# Editing a minibinder against a Streptosporangiales glycoside hydrolase

The target, a glycoside hydrolase from Streptosporangiales: MEARSQPRMSTHRLSLGGRPSRRRLRSALAAATLAVSAATAGVTAAVALPAAPAYANPHTYGQDVSGYEADHDWMNSRAQFGFIKATEGTDWVDSSFPRHWRELAKKGIVRGVYHYGHPSNDPIAEANHFLSVVNSQPSKPGDILVLDLETADGESVEQVNKWAKTWLEYVTAKTGTRPMFYSGWNFANKYGHGLGQYPLWVAHYSKAPGDITPPADWKTWAIHQYTDAPIDQNVSSLTPAQLRALGRR

The starting 65-residue minibinder: DDDRPLVADIFTFDFTDPAGRRRRATITYIGPEAEDGSTSRRGRHAAHRSFYRLAERLEAEHDAR

Predicted starting complex, target first:
């Protein structure tokens, strides 16, 4: 799978000005525009990753990536846990998953693997796709399975909530281990009714690391994703041993 | 409906196509600003999937020549 050269990826954000209207918001939804052009050889910019912040209470530092960060170097990372994307929907596989998974095992840190869920699809089909891909790689005790649910796909609150419950219950039954639930804080608060039994990995970028309250259905949070710059960075309220205890046997 | 301002995240992928030429793909994702990072993550995952679907098409077109 490594015949293609690693793409060089960057992003920047533009504020579009004014208040969004229902018309503008509807026009903006699911808008991804692809353009391809010839690129000239350019200046290479190095991106330095910040060190984990220090707190009075101990926090375990971690990173999460997908194939968007295909060239991420786990061996030189300061992360004490690493989470990576395996699958999305019913049929998409992140091509970087096998390499990143092997590197995490070689580094010997807590590792997790996530499925990006689409509630418009059958949750069992998505769960089976995820498990098929993950099980094609060697497992280790302490491996954490994750549902990443951050889009509603136009489904109602009740439909998304039932979808999540179905996926989570199915994977629990198949693996004997409760998966972790990942979402944004607002999404988890809106859609996560009755999911408090699943360890929570929650994004909230406007909050300092660890300085969050859990959304309504959770008594506590396990992992706080506090920024996506330059990559997704996390702190856990749990030690590495406690994180491993959440994972597979 | 959400009253938060709209943002456009512009994802740029500089890559080598199957013919060995340096290329650039640009994918724009528009959504409401979100403090929990949801627009940023949705955009990144959508852009990444779109890029790799493009890469698959370019490989298939090159292999058919």
């Amino acid at each position: 799978m490594e015949a293609r050269s690693q793409p060089r990826m960057s992003t920047h954000r533009l504020s579009l000005g004014g208040r969004p209207s229902r018309r503008r918001l509807r026009s903006a939804l699911a808008a991804a525009t692809l353009a391809v052009s010839a690129a000239t050889a350019g200046v290479t910019a190095a991106v330095a990753l910040p060190a984990a912040p220090a707190y009075a209470n101990p926090h375990t530092y971690g990173q999460d990536v997908s194939g968007y960060e295909a060239d991420h170097d786990w061996m030189n990372s300061r992360a004490q846990f690493g989470f990576i994307k395996a699958t999305e929907g019913t049929d998409w596989v992140d091509s970087s998953f096998p390499r990143h998974w092997r590197e995490l095992a070689k580094k010997g840190i807590v590792r997790g693997v996530y499925h990006y869920g689409h509630p418009s699809n059958d949750p069992i089909a998505e769960a089976n796709h995820f498990l098929s891909v993950v099980n094609s790689q060697p497992s280790k005790p302490g491996d954490i399975l994750v549902l990443d649910l951050e889009t509603a796909d136009g489904e109602s609150v009740e439909q998304v909530n039932k979808w999540a419950k179905t996926w989570l219950e199915y994977v629990t039954a198949k693996t004997g281990t409760r998966p972790m639930f990942y979402s944004g804080w607002n999404f988890a608060n809106k859609y996560g009714h009755g999911l408090g039994q699943y360890p929570l990995w929650v994004a909230h970028y406007s909050k300092a690391p660890g300085d969050i309250t859990p959304p309504a259905d959770w008594k506590t949070w396990a992992i706080h994703q506090y920024t996506d710059a330059p990559i997704d960075q996390n702190v856990s309220s749990l030690t590495p041993a406690q994180l491993r205890a959440l994972g597979r046997r | 409906d959400d009253d938060r301002p709209l943002v456009a995240d512009i994802f740029t992928f500089d890559f080598t196509d199957p013919a060995g030429r340096r290329r650039r793909a640009t994918i724009t994702y528009i959504g409401p600003e979100a403090e929990d990072g949801s627009t940023s993550r949705r955009g990144r995952h959508a852009a990444h999937r779109s890029f790799y679907r493009l890469a698959e098409r370019l490989e298939a077109e090159h292999d058919a020549r």

All structures here are computed, and every verdict on binding is calculated from them rather than measured.

## 1. S40T/R41L/H45L

This variant is predicted to bind much worse than its parent, the best design so far, and has no reliable pose. In the parent's helix, Ser40 hydrogen-bonds to target Asp228, Arg41 forms salt bridges with target Asp64, Asp148, Glu150 and Asp232, and His45 hydrogen-bonds to target Lys85. Leucine can neither balance charge nor make side-chain hydrogen bonds, which probably explains the loss, though the edits cannot be separated.

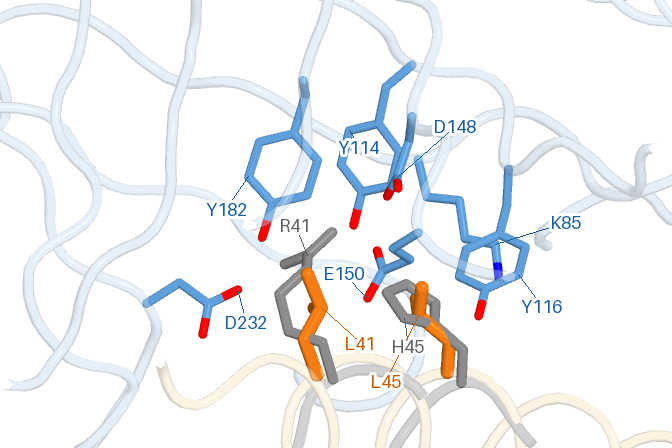
R41L/H45L laid onto the parent's pose near target Lys85, Asp148, Glu150 and Asp232, with old side chains gray, new ones orange and target residues blue. Only one of the repeated predictions is pictured each time, with dashes for its possible hydrogen bonds; the discussion ignores those that don't recur across predictions.

## 2. T12I/F13I/E56I

Predicted binding is worse. In the binder's first strand, Ile12 keeps its backbone bond to target Ser10 and adds contact with target His12. Its neighbor Ile13 still meets target Met9 but loses Phe13's contact with target Tyr68, a plausible cost of removing an aromatic ring. Helix position 56 has no lasting contact either way.

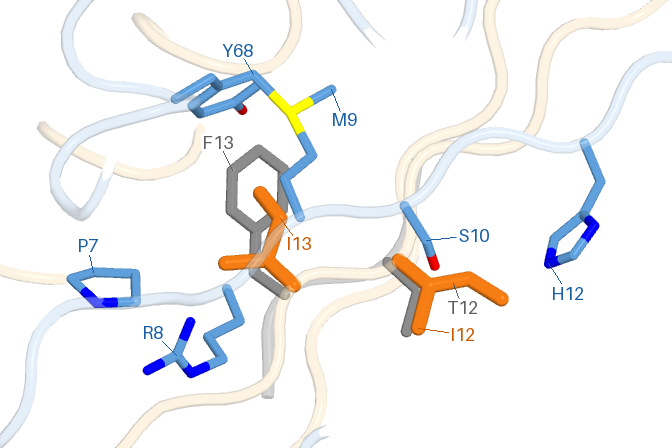
F13I/T12I with target Met9, Ser10, His12 and Tyr68.

## 3. A8S/P32V/A55L

The variant is predicted to bind better and becomes the parent. The edited sites do not explain why: strand residue Ser8 keeps alanine's contacts with target Leu14 and Leu16, Val32 loses proline's contact with target Leu25, and helix residue Leu55 makes no consistent contact.

Nearby, the backbone of the binder's loop forms new hydrogen bonds from Glu35 and Asp36 to target Asn186, while Glu35 gives up its bond to target Tyr205. Removing a rigid proline may let this loop settle differently, but no variant tests that alone.

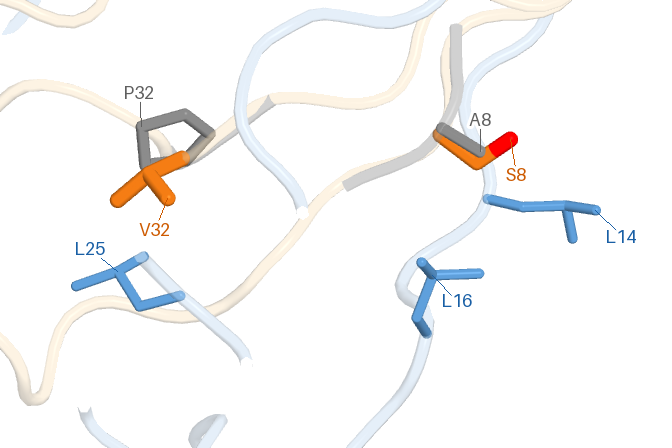
A8S/P32V with target Leu14, Leu16 and Leu25.

## 4. E33D/E35L/D36H

These loop edits give much worse predicted binding and no dependable placement. The parent's Glu33 pairs with target Arg13, and Glu35 bonds to the target through its backbone. Asp36 nestles against target Gly184, Trp185, Asn186 and His204, accepting hydrogen bonds from the backbone of Trp185 and Asn186. A compact carboxylate suits backbone NH groups, and histidine probably cannot reproduce that fit.

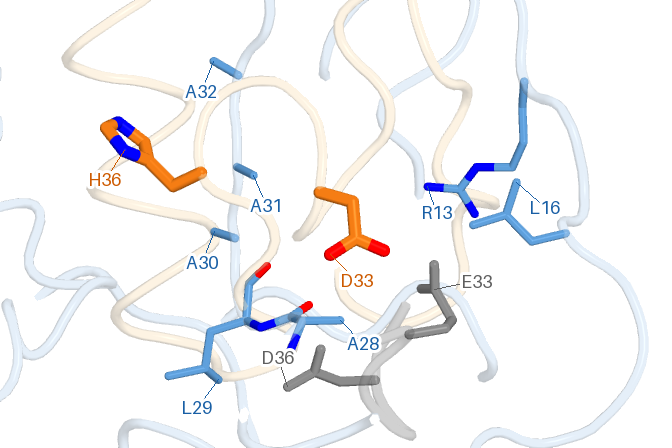
D36H/E33D laid onto the parent's pose, with target Arg13, Leu16 and Ala28 to Ala32.

## 5. R23F/E35D/D36Y

Again the variant is predicted to bind much worse, with its position unresolved. Binder Arg23, in the second strand, has no lasting target contact to lose, and position 35 stays acidic. The likeliest cause is the bulky, uncharged tyrosine at 36, where aspartate had engaged the backbone of target Trp185 and Asn186.

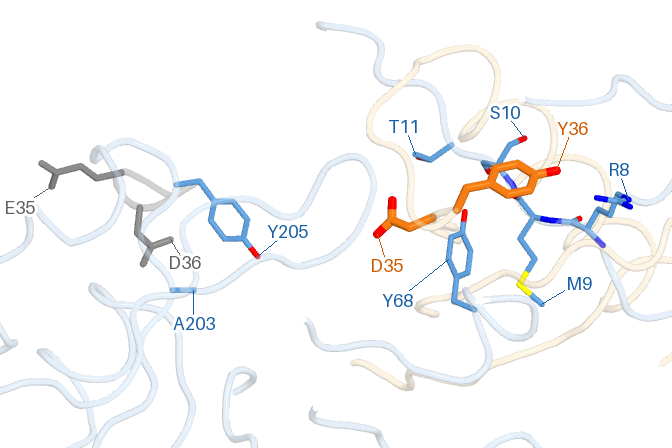
D36Y/E35D laid onto the parent's pose, with target Tyr68, Ala203 and Tyr205.

## 6. D14N/R44Y/L54F

Much worse binding is predicted, and no trustworthy complex emerges. The parent's helix residue Arg44 lies against target Tyr68 and forms salt bridges with target Glu69, Asp228 and Asp232. Tyrosine offers a flat surface but no positive charge, making it the leading suspect. Binder Asp14 bonds to target Arg8 only through its backbone, and Leu54 has no persistent contact.

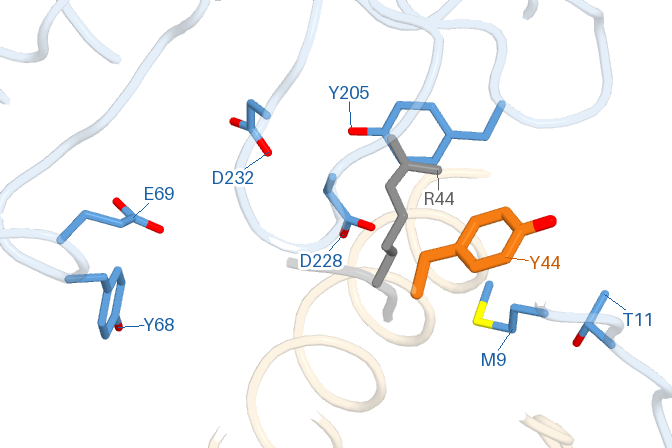
R44Y with target Tyr68, Glu69, Asp228 and Asp232.

## 7. T26R/I30T/S38T

This combination is predicted to bind better and is carried forward as the parent. In the binder's helix, Ser38 only grazes target Gly184, Ala203 and Tyr205, whereas Thr38 rests against Ala203 and Tyr205. Its extra methyl group plausibly fills a small gap. Neither Arg26 nor Thr30 in the second strand holds a target contact, although they may contribute indirectly. Binder Arg42 also trades its hydrogen bonds to target Glu150 for packing against it.

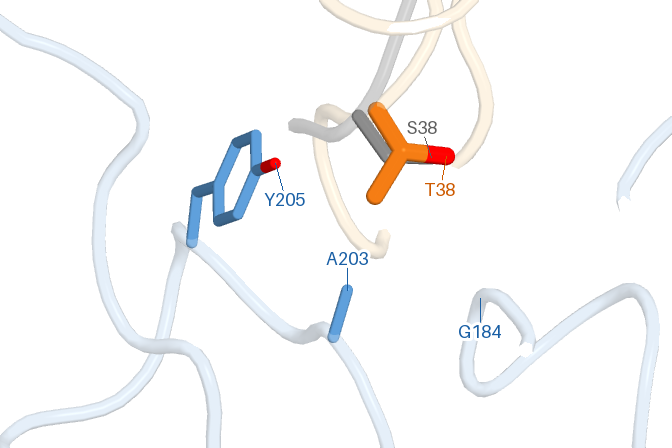
S38T with target Gly184, Ala203 and Tyr205.

## 8. E35G/T38S/R42A

The model has this variant binding worse. Back at serine, binder position 38 merely brushes target Ala203 and Tyr205, consistent with a useful role for the methyl group. However, Gly35 also loses the backbone bond to target Ser206, binder Asp36 loosens its hold on target Asn186, and Ala42 swaps packing against target Glu150 for a backbone bond. The cost may be shared.

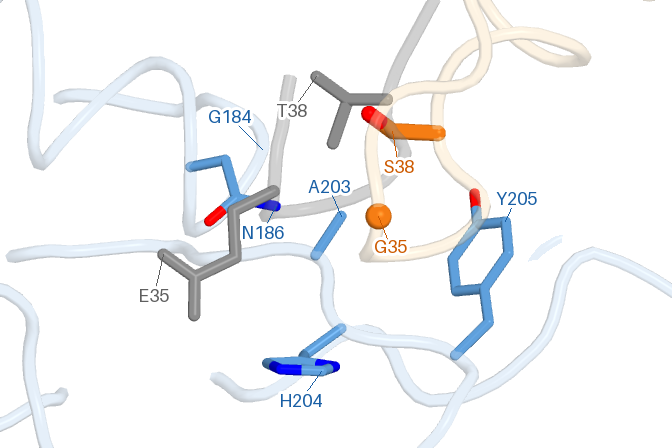
T38S/E35G with target Asn186, Ala203, His204 and Tyr205.

## 9. R26K/T28V/R42S

Predicted binding is about the same, so the parent stays. Binder strand positions 26 and 28 make no sustained contact before or after. Ser42 hydrogen-bonds to target Glu150, against which Arg42 had packed, and binder Arg41 gains a backbone bond to target Asp228. A positive charge at 42 therefore seems dispensable, even beside an acidic partner.

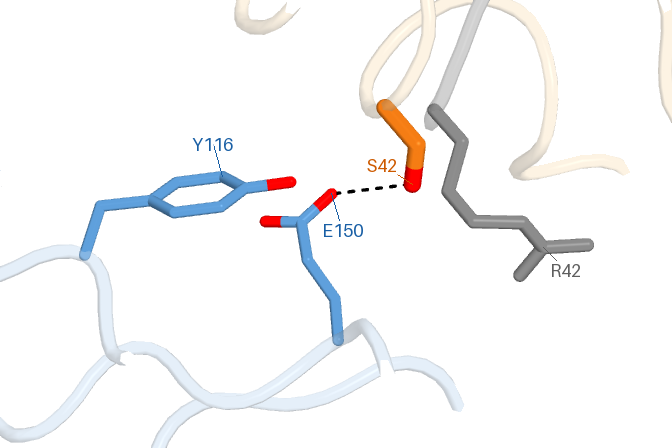
R42S with target Tyr116 and Glu150.

## 10. F15I/R23I/R65Y

The variant is predicted to bind much worse, and its pose shifts. None of the replaced residues has a regular target contact in the parent. Now binder Ile15 meets target Leu16 and binder Phe13 meets target Leu14, while the loop's backbone bonds from Glu35 to target Ser206 and from Asp36 to target Asn186 disappear. The added hydrophobic contacts apparently do not make up for the disturbed loop.

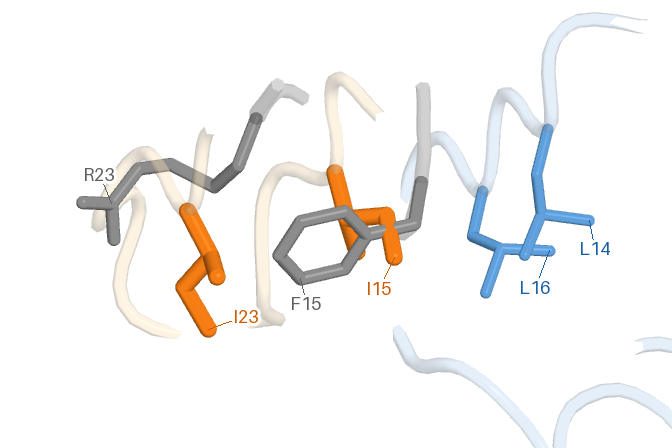
F15I/R23I with target Leu14 and Leu16, the old binder laid onto the new pose.

## 11. D9E/A25W/D36R

Binding is expected to be much worse, and the binder cannot be placed with confidence. Its strand residues Asp9 and Ala25 have no stable target contacts, though a large tryptophan could strain the fold. Arginine at 36 reverses the charge and cannot accept the hydrogen bonds that aspartate takes from target Trp185 and Asn186. This echoes the histidine and tyrosine variants.

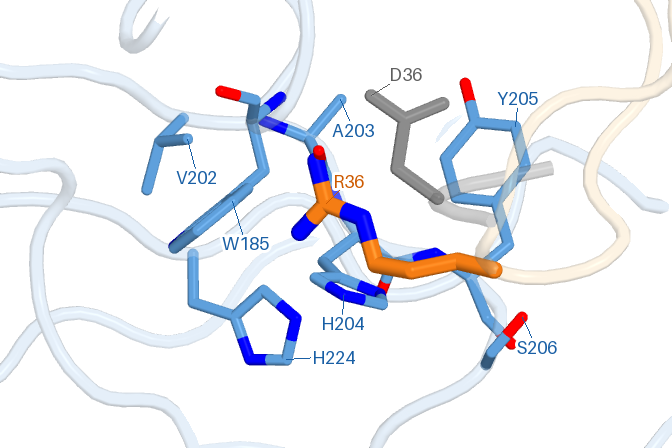
D36R laid onto the parent's pose, with target Trp185, His204, Tyr205 and Ser206.

## 12. D14T/R26E/A34V

Here the prediction is for worse binding, despite new backbone hydrogen bonds from binder Thr14 to target Arg8 and from binder Glu26 to target Ala35. In the binder's loop, Ala34 sits against target Asn186, but Val34 makes only glancing contact. A branched side chain may fit this spot poorly, and extra strand pairing does not guarantee a gain.

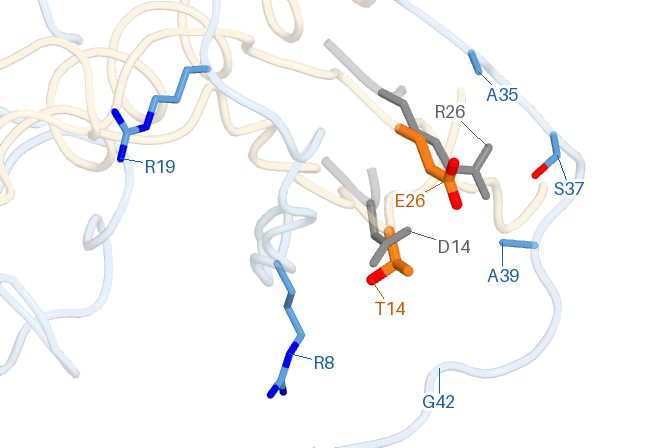
D14T/R26E with target Arg8, Ala35 and Ser37.

## 13. L6F/D9E/H45N

The variant is predicted to bind much worse and finds no convincing pose. The parent's Leu6 and Asp9 lack lasting target contacts, which points toward helix residue His45. Its ring hydrogen-bonds to target Lys85 and lies against target Tyr114 and Tyr116. Asparagine can hydrogen-bond too, but probably lacks the shape to fill this aromatic site.

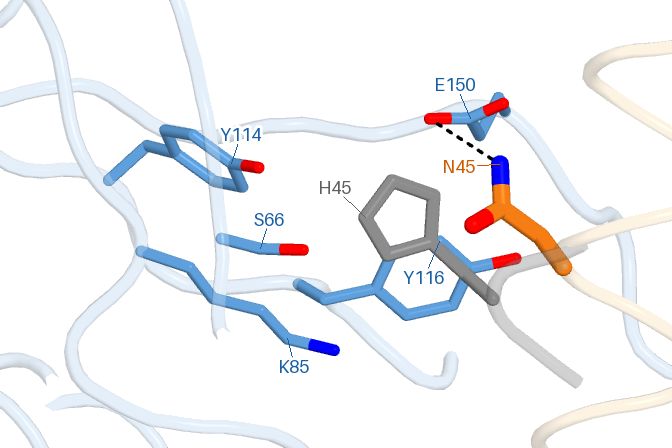
H45N with target Lys85, Tyr114 and Tyr116.

## 14. D14N/R23M/H45D

Predicted binding is much worse, with the placement uncertain. Binder Asp14 and Arg23 have no consistent target partners in the parent. Aspartate at 45 could in principle pair with target Lys85, but it removes the ring and brings negative charge near target Asp148 and Glu150. Together with the leucine and asparagine variants, this suggests that the site favors histidine's combination of shape and polarity.

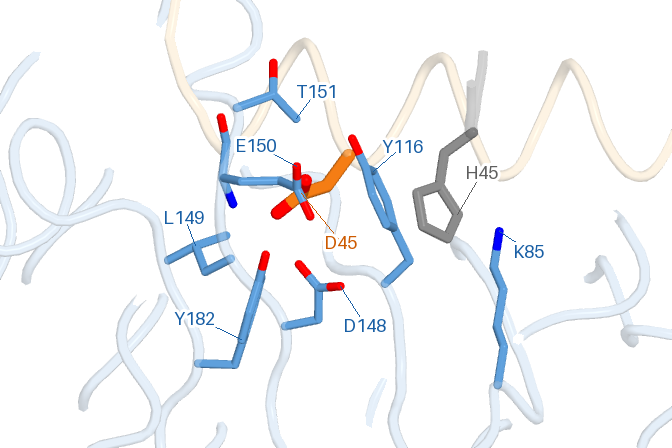
H45D laid onto the parent's pose, with target Lys85, Tyr116, Asp148 and Glu150.

## 15. P18R/R23M/A34R

These edits are predicted to make binding much worse, leaving no well-defined pose. Of the replaced binder residues, only Ala34 has a regular target contact, with Asn186. A long arginine may crowd that spot, while losing Pro18 could alter the loop between the binder's strands.

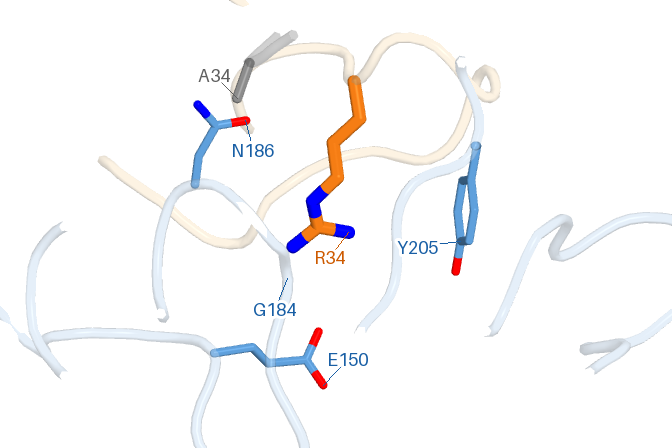
A34R laid onto the parent's pose, with target Glu150, Gly184, Asn186 and Tyr205.

## 16. R23Q/I27Y/A34H

Much worse binding is again predicted, without a credible pose. The parent's strand residues Arg23 and Ile27 hold no target contacts, and histidine replaces the small Ala34 beside target Asn186. Every larger residue tried at 34 accompanies a decline, but so does every replacement of Arg23, so neither position can take sole blame.

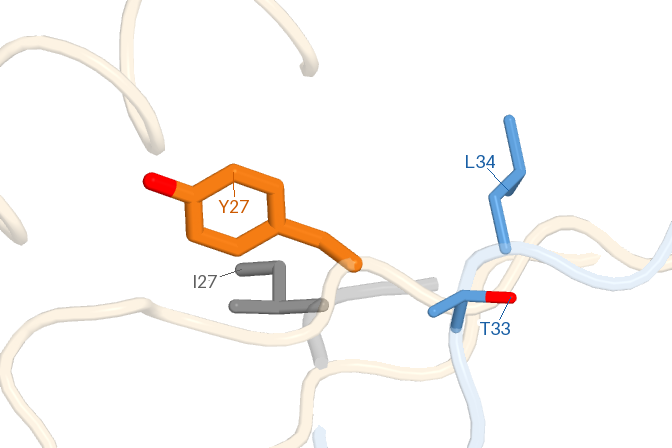
I27Y with target Thr33 and Leu34.

## 17. P5I/L54Q/E59Y

This variant is also predicted to bind much worse, and its position is unreliable. Contacts do not explain the result, since binder Pro5 in a loop and Leu54 and Glu59 in the helix have no lasting ones. The edits may instead disturb the binder's own structure.

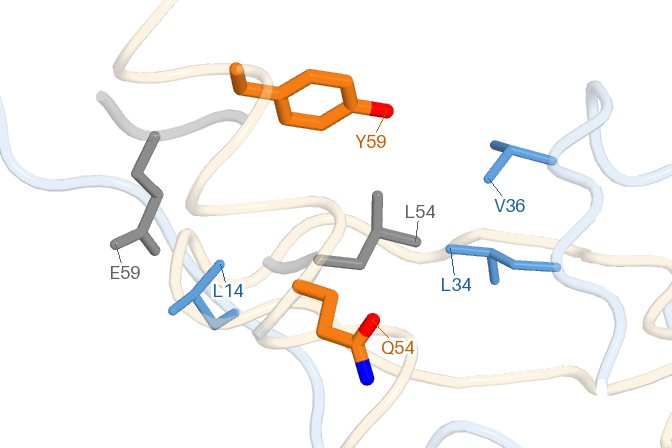
E59Y/L54Q laid onto the parent's pose, with target Leu14, Leu34 and Val36.

## What this target wants from a binder

The best design overall is variant 7, which combines A8S/P32V/A55L with T26R/I30T/S38T. It has a confidently modelled interface and is predicted to bind much better than the start.

Its sequence: DDDRPLVSDIFTFDFTDPAGRRRRARITYTGVEAEDGTTSRRGRHAAHRSFYRLLERLEAEHDAR

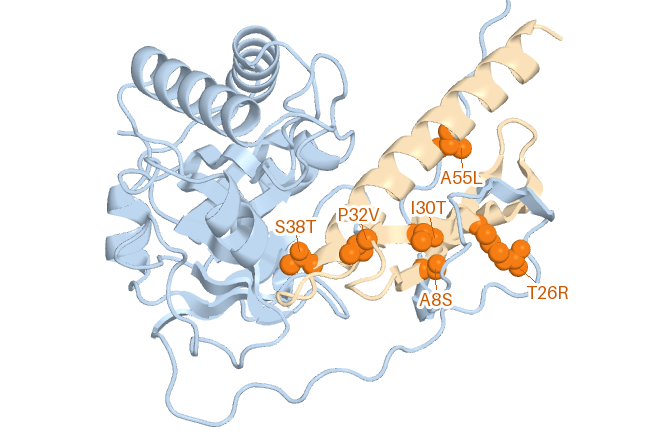
The whole final complex, with the target pale blue, the binder pale orange and side chains that differ from the start as orange spheres.

The predictions favor a helix that brings positive charge to the target's acidic residues: binder Arg41 toward Asp64, Asp148, Glu150 and Asp232, and binder Arg44 toward Glu69 and Asp232. They also favor a polar ring, His45, against target Lys85, Tyr114 and Tyr116. Binder Ser40 hydrogen-bonds to target Asp228, while position 42 appears to accept serine as readily as arginine.

At the start of the helix and in the loop before it, the models prefer compact side chains: Ala34 against target Asn186, Asp36 on the backbone of target Trp185 and Asn186, and Thr38 against target Ala203 and Tyr205.

Aromatic contacts complete the interface. Binder Phe11, Phe13 and His48 meet target Tyr68, while binder His48, Arg49 and Tyr52 meet target Trp92, with Arg49 also pairing with target Asp91. Of these binder positions, only 13 is edited here.

The predictions argue against removing the charges at 41 or 44, replacing His45, or adding bulk at 34 or 36. Residues without target contacts are not automatically safe to change either. Because edits always come in groups, each preference remains an inference.